# An antibody Fv against domain 2 of elongation factor Tu

The surface this antibody covers is a stretch of β-strands and adjoining loops, rich in aromatic and aliphatic side chains, with a few charges among them. It belongs to domain 2 of elongation factor Tu from Anaerocolumna aminovalerica.

Target sequence: MGIFNIFSKKEDISELGKYAFEMQIDDIFSLIPTGVVLVGIIRKGKIHTNSDIMIIDKNGKILHKKIVSAMEQFYKPVSFAKKGQAVAIKLDNITKEEINIGNYIVIE

Starting Fv: VH: QVQLQQSGGGSVKPGGSLKLSCSASGFDINEHIMSWVRQTPEKRLEWVASMDYDGDQAYPDTVKGRFTISRDTVKNIVYLQMSSLRSEDTAMYYCVRLFFPYLYWGQGTTVTVSS VL: DVLLTQTPLSLPVSLGEQASISCRSSQSILDSNDYPALEWYLQKPGQSPKLLIYKVENRASGVPDRFSGSGSGTDFTLKISRVEAEDLGIYYCFQGNGPFLTFGGGTKLEIK

Predicted starting complex, target first:
Amino acid sequence: MGIFNIFSKKEDISELGKYAFEMQIDDIFSLIPTGVVLVGIIRKGKIHTNSDIMIIDKNGKILHKKIVSAMEQFYKPVSFAKKGQAVAIKLDNITKEEINIGNYIVIE
Amino acid sequence: QVQLQQSGGGSVKPGGSLKLSCSASGFDINEHIMSWVRQTPEKRLEWVASMDYDGDQAYPDTVKGRFTISRDTVKNIVYLQMSSLRSEDTAMYYCVRLFFPYLYWGQGTTVTVSS
Amino acid sequence: DVLLTQTPLSLPVSLGEQASISCRSSQSILDSNDYPALEWYLQKPGQSPKLLIYKVENRASGVPDRFSGSGSGTDFTLKISRVEAEDLGIYYCFQGNGPFLTFGGGTKLEIK
């Protein structure tokens, strides 16, 4: 029972518009010893494990640049996720306090 | 602000049917896996149905063919249609949203199957 | 598929005692993050289950540090260093695998 189909192709991802990938961060979880898991629904594009990503605020200000270290869907590791899918994205070497719900993950 | 409000429980004789409802607010059910988990009188938690983004369904063998998960994405409601009910189906039924890394649970709805 | 066996089924304690609950899986559990997707839930009387621990050892927001999770492979443990009255209820370990949700049999923590 995988989740591989896209439902959200009608959704305007945001006024940001210039990115190939966009996901708003809906929730943030800490991992021991370091790192975070960022959860959201992909509104535009696709993402892979090891993708270079930026975290930006609502105004497009770049807050962080990171590499996706792992991804998970429905308690299974995945290497790929795309528009219309919820995904949990793991980032290393960053704390929950450095990110806010409502920030965006984007790829140029 | 996320809420799962359940209804539709009650008492029924063996062989009977019930349809449970789970009204969601604060999120779109079609963007998550929605599941039903029941808690038996012995306090065991048992998974009974899941529905993914595409509307694809999964069930354990214990209820397959008797239970059907469905949804109304306009009203944002998840259903569990239960048929051919048995005394073993007596339980508190929870609507559950799968949201990594944890499950978000509704308040529960009691189903009693007895003669 | 995976079965989770909790022991003990009932755990009577005095307030202030340490409590330890075991969860054993029938198969080794691993994920891409090098941590099993094993969670612990507490159901207090009259409530729905609430998350305590995710990914074996990570406390959920608001969970006191007297709760700790540990384990690897097939053997996992939840410890409560000093039991308080608010800790009473039924503890469940849990593992997800795609659409399949697996729960341990539960451990009732109650006053002796």

All structures and outcomes here are computed, with each effect resting on how a predicted interface is rated rather than on an experiment. Numbering is sequential along each chain and follows no antibody scheme. HC and LC mark the binder's heavy and light chains, and residues without a prefix belong to the target.

In the starting model, CDR-H3 lies across F29, V37, V39 and A88, and the two chains together surround F74 and Y75. LC K55 forms a salt bridge with E72, while CDR-L2 meets the loop carrying L31 and I32. Each mutant is made from, and compared with, the best design so far, which we call the parent sequence.

## 1. LC G96Y

After LC G96Y, the predicted affinity for the target is far lower. The glycine sits in CDR-L3 and only grazes Y75, and with tyrosine in its place the model finds no reliable way to dock the Fv. There may be no room for a ring here, or the loop may need a backbone conformation that glycine adopts most easily.

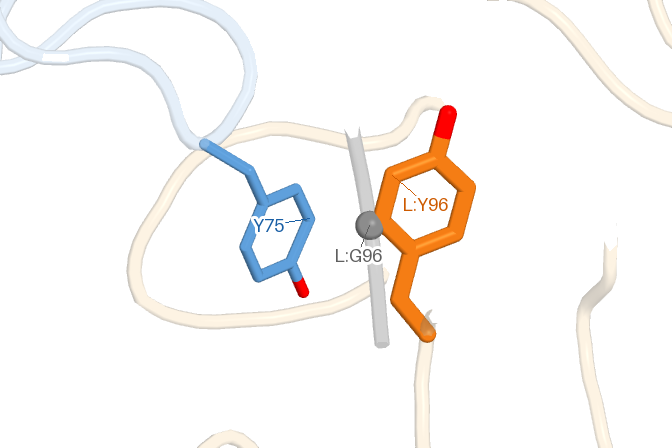
LC G96Y beside Y75, with the old side chain in gray, the new one in orange and the target's residues in blue. Here and below, any dashes link polar atoms that lie close in one sampled model; the text counts only contacts that most of the models share.

## 2. HC Y102K

Against the parent sequence, the HC Y102K mutant ranks about equally for predicted binding. The CDR-H3 tyrosine rests on F29, whereas the lysine leaves that ring and just brushes Y75. This aromatic contact seems dispensable, perhaps because HC P101 and LC Y54 also cover F29 in the parent sequence. With nothing gained, the tyrosine stays.

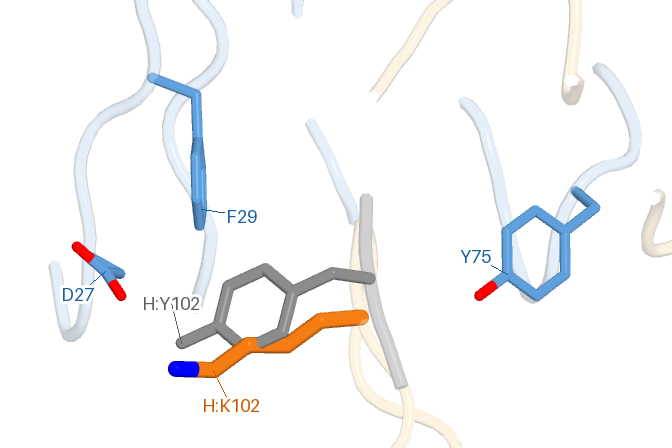
HC Y102K with D27, F29 and Y75 of the target.

## 3. LC N58M

For LC N58M, the prediction is reduced binding. This CDR-L2 asparagine lies against L31 and I32 and hydrogen bonds to the I32 backbone. Methionine might look suited to such hydrophobic neighbors, but it cannot supply the amide's hydrogen bond, which plausibly holds this loop in register. The mutant's pose is too uncertain to confirm that explanation.

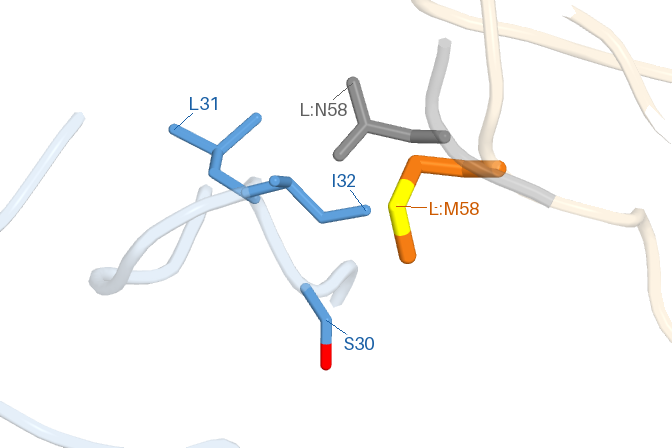
LC N58M next to target residues S30, L31 and I32.

## 4. HC P101V

HC P101V appears to impair binding in the model. The proline presses against F29, and the valine mutant has no dependable pose from which to read new contacts. Both residues are small and hydrophobic, so the likelier difference is in the backbone, where proline's ring may keep CDR-H3 in the shape that fits the target.

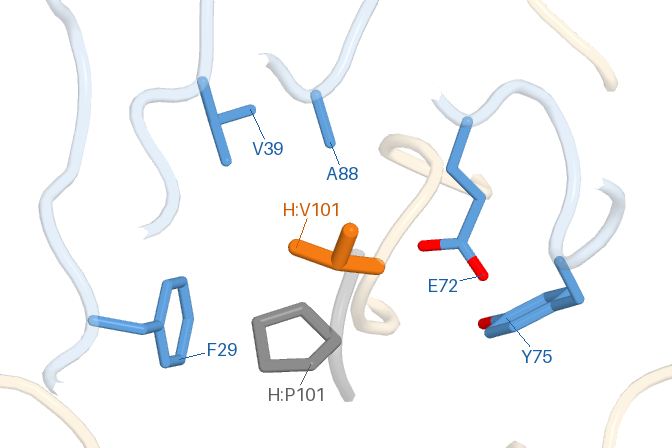
HC P101V among F29, V39, E72, Y75 and A88.

## 5. LC Y54E

With LC Y54E, the computed affinity drops. This framework tyrosine lies on F29 and hydrogen bonds to the backbone of S30. Glutamate still touches F29 but loses the hydrogen bond. LC N58 also lets go of I32, and HC E31 comes off I41. A carboxylate is a poor substitute for a ring against phenylalanine, and the wider losses suggest that the tyrosine helps seat this edge of the Fv.

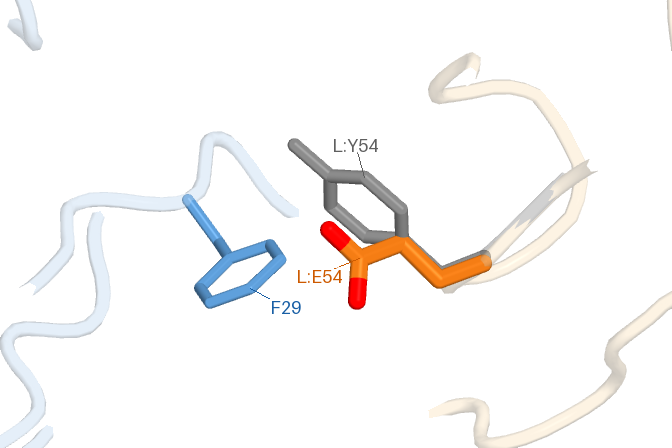
LC Y54E at F29, with the old binder superimposed on the new pose.

## 6. LC G96L

The LC G96L mutant ranks far below the parent sequence for predicted binding. As with tyrosine, the glycine's light touch on Y75 gives way to a complex the model cannot place with confidence. An aromatic and an aliphatic side chain now give the same result, which points to a need for glycine's small size or backbone freedom. Smaller replacements remain untested.

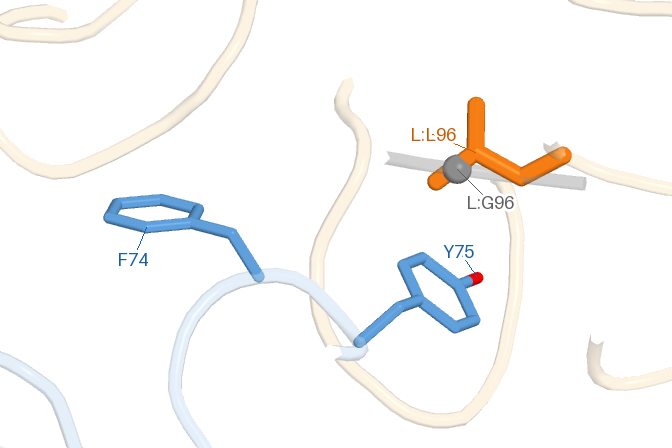
LC G96L near F74 and Y75.

## 7. HC F99Y

The call on HC F99Y is a large gain in predicted binding. The CDR-H3 phenylalanine contacts D27 and V39. Tyrosine keeps V39, exchanges D27 for packing against I41 and A86, and hydrogen bonds to D26. The site seems well matched to a ring with a polar tip, since it offers a hydrophobic floor with a carboxylate at its edge. This mutant becomes the parent sequence.

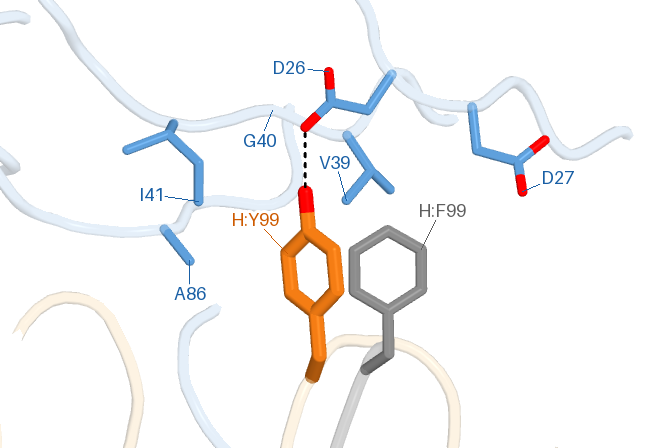
HC F99Y with D26, D27, V39, G40, I41 and A86.

## 8. HC Y99D

HC Y99D is predicted to weaken binding. Aspartate gives up the hydrogen bond to D26 and the packing on V39 and I41, and scarcely reaches A86. The pose shifts so that HC Y102 takes over the bond to D26 and HC P101 meets V39, while HC Y53 loses F74, HC L98 loses Y75 and HC F100 loses V37.

A partner for D26 is therefore apparently not enough. The position seems to need a ring over the hydrophobic strand residues as well, and a short acid is ill suited both to them and to D26. HC Y99 is retained.

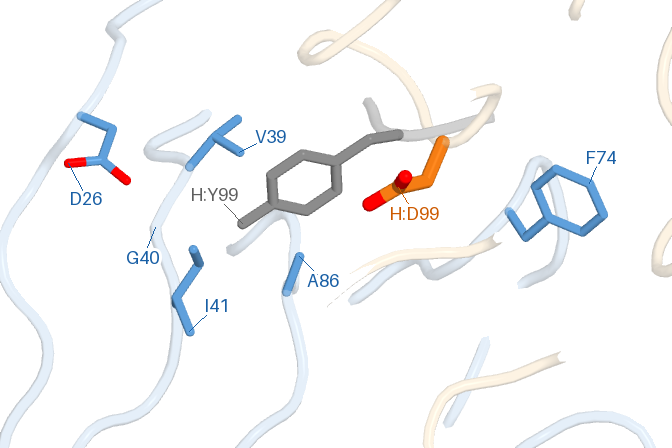
HC Y99D with D26, V39, G40, I41, F74 and A86.

## 9. LC D31S

After LC D31S, the modeled affinity is lower. The CDR-L1 aspartate sits close to E72, so removing its charge might be expected to relieve a repulsion. The serine makes only a glancing contact with P77, and the contacts do not explain the loss. One possibility is that the aspartate helps organize its own loop.

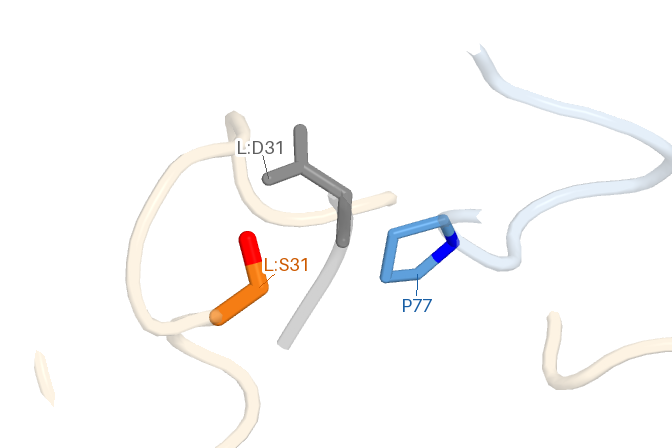
LC D31S and P77, with the old binder overlaid on the new pose.

## 10. LC N97H

Compared with the parent sequence, LC N97H ranks lower for predicted binding. The CDR-L3 asparagine skims F74, Y75 and K76. Histidine settles against K76, and HC Y102 picks up packing on F29. These added contacts bring no benefit and offer no clear reason for the decline, so the asparagine stays.

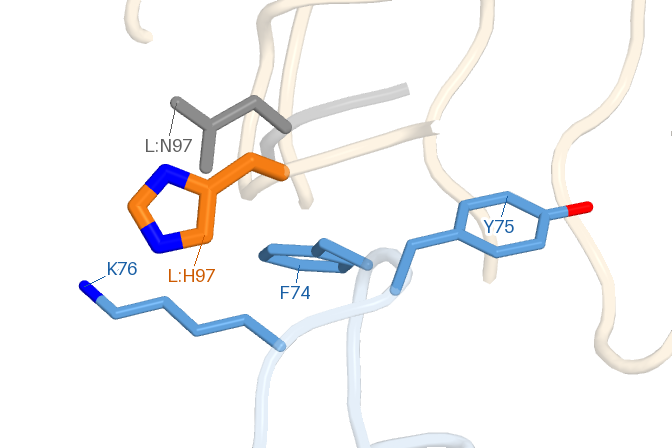
LC N97H alongside F74, Y75 and K76.

## 11. LC L30M

For LC L30M, the model predicts a large loss of binding. The leucine has only marginal contact with Y75 and P77, and methionine has no consistent contact with the target at all. So little direct contact hardly accounts for an effect of this size. The branched leucine may instead support CDR-L1 from within, in a way that the more flexible methionine does not.

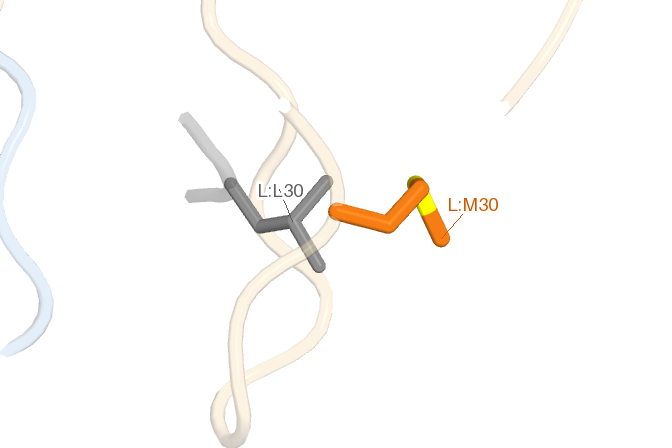
LC L30M, with no target residue near enough to be drawn.

## 12. LC P99D

LC P99D appears to improve the modeled binding. This CDR-L3 proline has no persistent contact with the target, whereas aspartate lies against K76 and forms a salt bridge with it. The aromatic contacts nearby are redistributed. HC F100 gains Y75 and HC L103 gains F74, while HC I33 and HC Y53 lose F74 and HC L98 loses Y75. LC D31 also comes up against E72.

The new charge pair is the simplest explanation, although removing a proline could also let the loop adjust. The change is carried forward alongside HC F99Y.

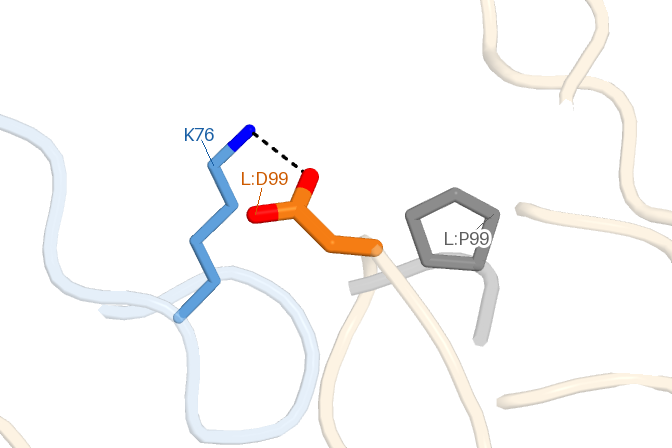
LC P99D and K76 of the target.

## 13. HC L98Y

With HC L98Y, the predicted affinity rises. In the parent sequence, this CDR-H3 leucine packs against F74. Tyrosine spans both F74 and Y75 and hydrogen bonds to E72. The pose shifts, bringing HC I33 back onto F74, HC Y99 onto G40 and HC Y53 into a hydrogen bond with Q73. In exchange, HC F100 leaves L31 and Y75, and HC L103 leaves F74.

As at HC 99, a tyrosine lays its ring on nonpolar surface and finds an acid with its hydroxyl, which probably contributes to the gain. This mutant is the new parent sequence.

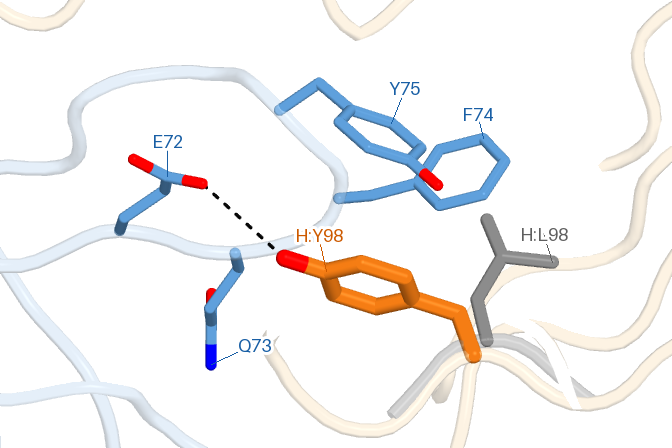
HC L98Y with E72, Q73, F74 and Y75.

## 14. HC E31N

The HC E31N mutant ranks roughly level with the parent sequence for computed binding. The CDR-H1 glutamate now packs against I41 and G84, and its backbone hydrogen bonds to that of A86. Asparagine preserves the I41 contact and the backbone pairing and adds a hydrogen bond to the G84 backbone, while HC Y98 loses its bond to E72. These differences may offset each other, and the negative charge does not seem essential. The change is not kept.

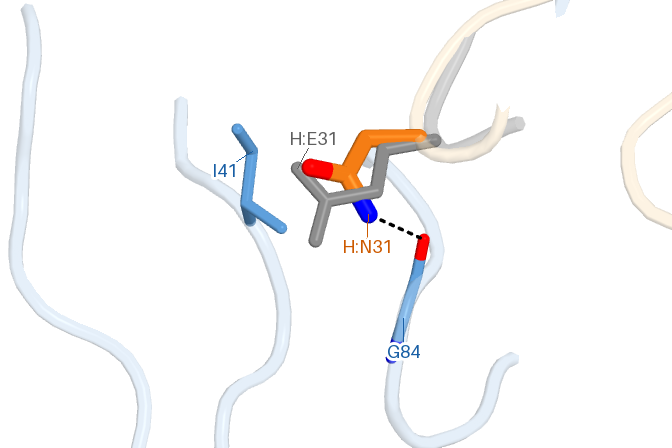
HC E31N beside I41 and G84.

## 15. LC N97H

For LC N97H, now made in a parent sequence that includes LC P99D and HC L98Y, the prediction is essentially unchanged binding. The asparagine again skims F74, Y75 and K76, but this time histidine makes no lasting contact, and LC N33 slips off P77. The earlier penalty may thus depend on the surrounding sequence. Histidine helps in neither setting and is left out.

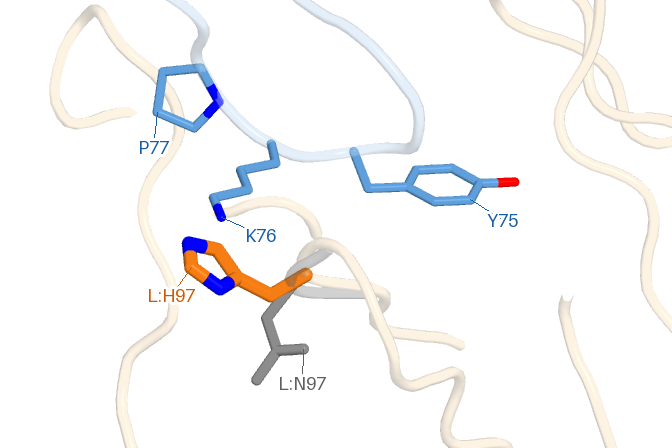
LC N97H with Y75, K76 and P77.

## 16. LC N33I

LC N33I appears to have little effect on predicted binding. The CDR-L1 asparagine touches P77, while isoleucine lies on a different patch, against L31, V37, A70, M71, E72 and K90. LC S32 gains a hydrogen bond to E72 and packs against E72 and K76, and LC K55 loses L31. The broader footprint earns nothing, perhaps because rearranging the loop or covering charged groups costs as much as the packing returns. The parent sequence stands.

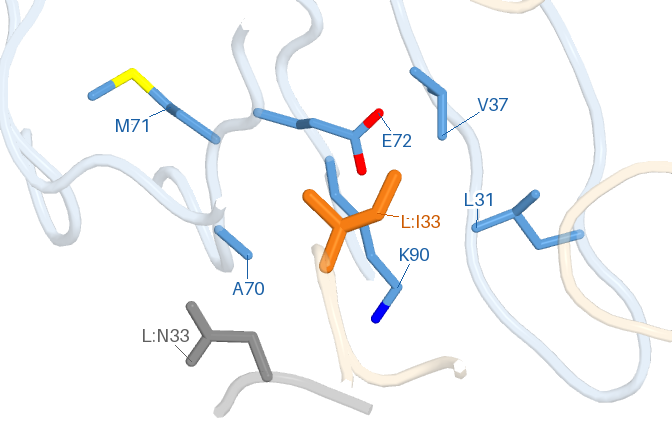
LC N33I with L31, V37, A70, M71, E72 and K90, the old binder superimposed on the new pose.

## 17. LC N97S

After LC N97S, the computed affinity is about the same. Where asparagine brushes F74, Y75 and K76, serine brushes only K76. The backbones of LC G96 and LC G98 gain hydrogen bonds to K76, but LC G98 loses its backbone bond with F74, and LC N33 loses P77. This looks like an even exchange around a peripheral side chain, and the change is not adopted.

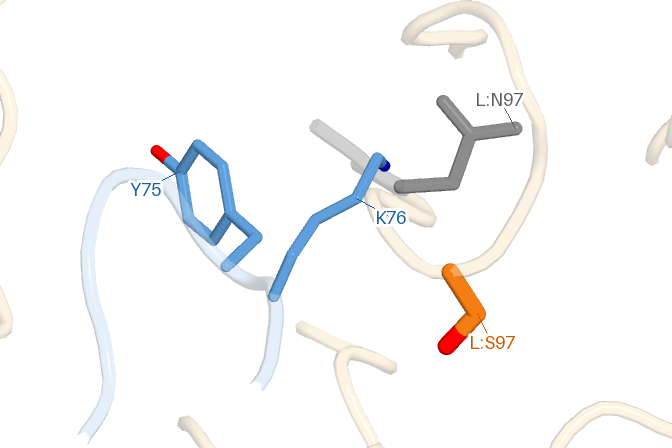
LC N97S near Y75 and K76.

## The resulting design

The best design is the mutant from step 13, which combines HC F99Y, LC P99D and HC L98Y. Its predicted binding is far better than that of the starting Fv, and its interface is modeled with confidence.

Final Fv: VH: QVQLQQSGGGSVKPGGSLKLSCSASGFDINEHIMSWVRQTPEKRLEWVASMDYDGDQAYPDTVKGRFTISRDTVKNIVYLQMSSLRSEDTAMYYCVRYYFPYLYWGQGTTVTVSS VL: DVLLTQTPLSLPVSLGEQASISCRSSQSILDSNDYPALEWYLQKPGQSPKLLIYKVENRASGVPDRFSGSGSGTDFTLKISRVEAEDLGIYYCFQGNGDFLTFGGGTKLEIK

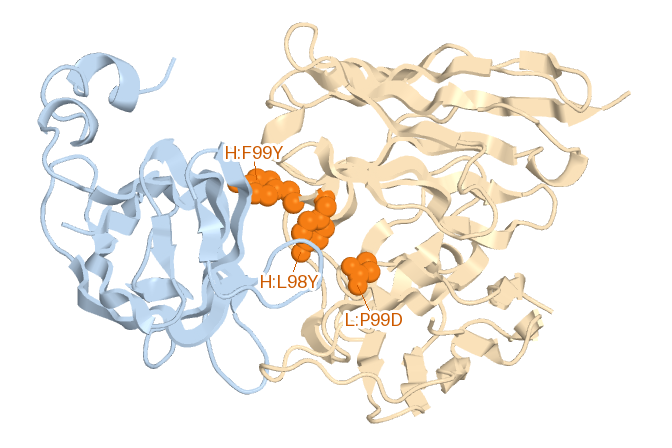
The whole final complex, with the target in pale blue, the binder in pale orange and the side chains that differ from the start as orange spheres.

## What this target wants from a binder

The predictions favor an aromatic CDR-H3 at the center of the interface. HC 99 does best as a tyrosine that covers V39 and A86 and hydrogen bonds to D26, and HC 98 as a tyrosine that covers F74 and Y75 and bonds to E72. HC F100, which was never varied, lies across F29, V37, V39 and A88, and proline is preferred to valine beside it at HC 101.

On the light chain, the models favor tyrosine at LC 54 and asparagine at LC 58, both seen to combine packing with a hydrogen bond to the target backbone between S30 and I32. They also favor aspartate at LC 99, near K76, although that salt bridge is not among the final model's contacts and so remains an uncertain explanation.

The predictions argue against bulk at LC G96, against an acid in place of the ring at HC 99 or LC 54, and against assuming that LC L30 or LC D31 is free to change because it contributes little visible contact. HC 31, HC 102 and LC 33 each tolerate the replacement tried, as does LC 97 in the final background, but none offers a predicted gain.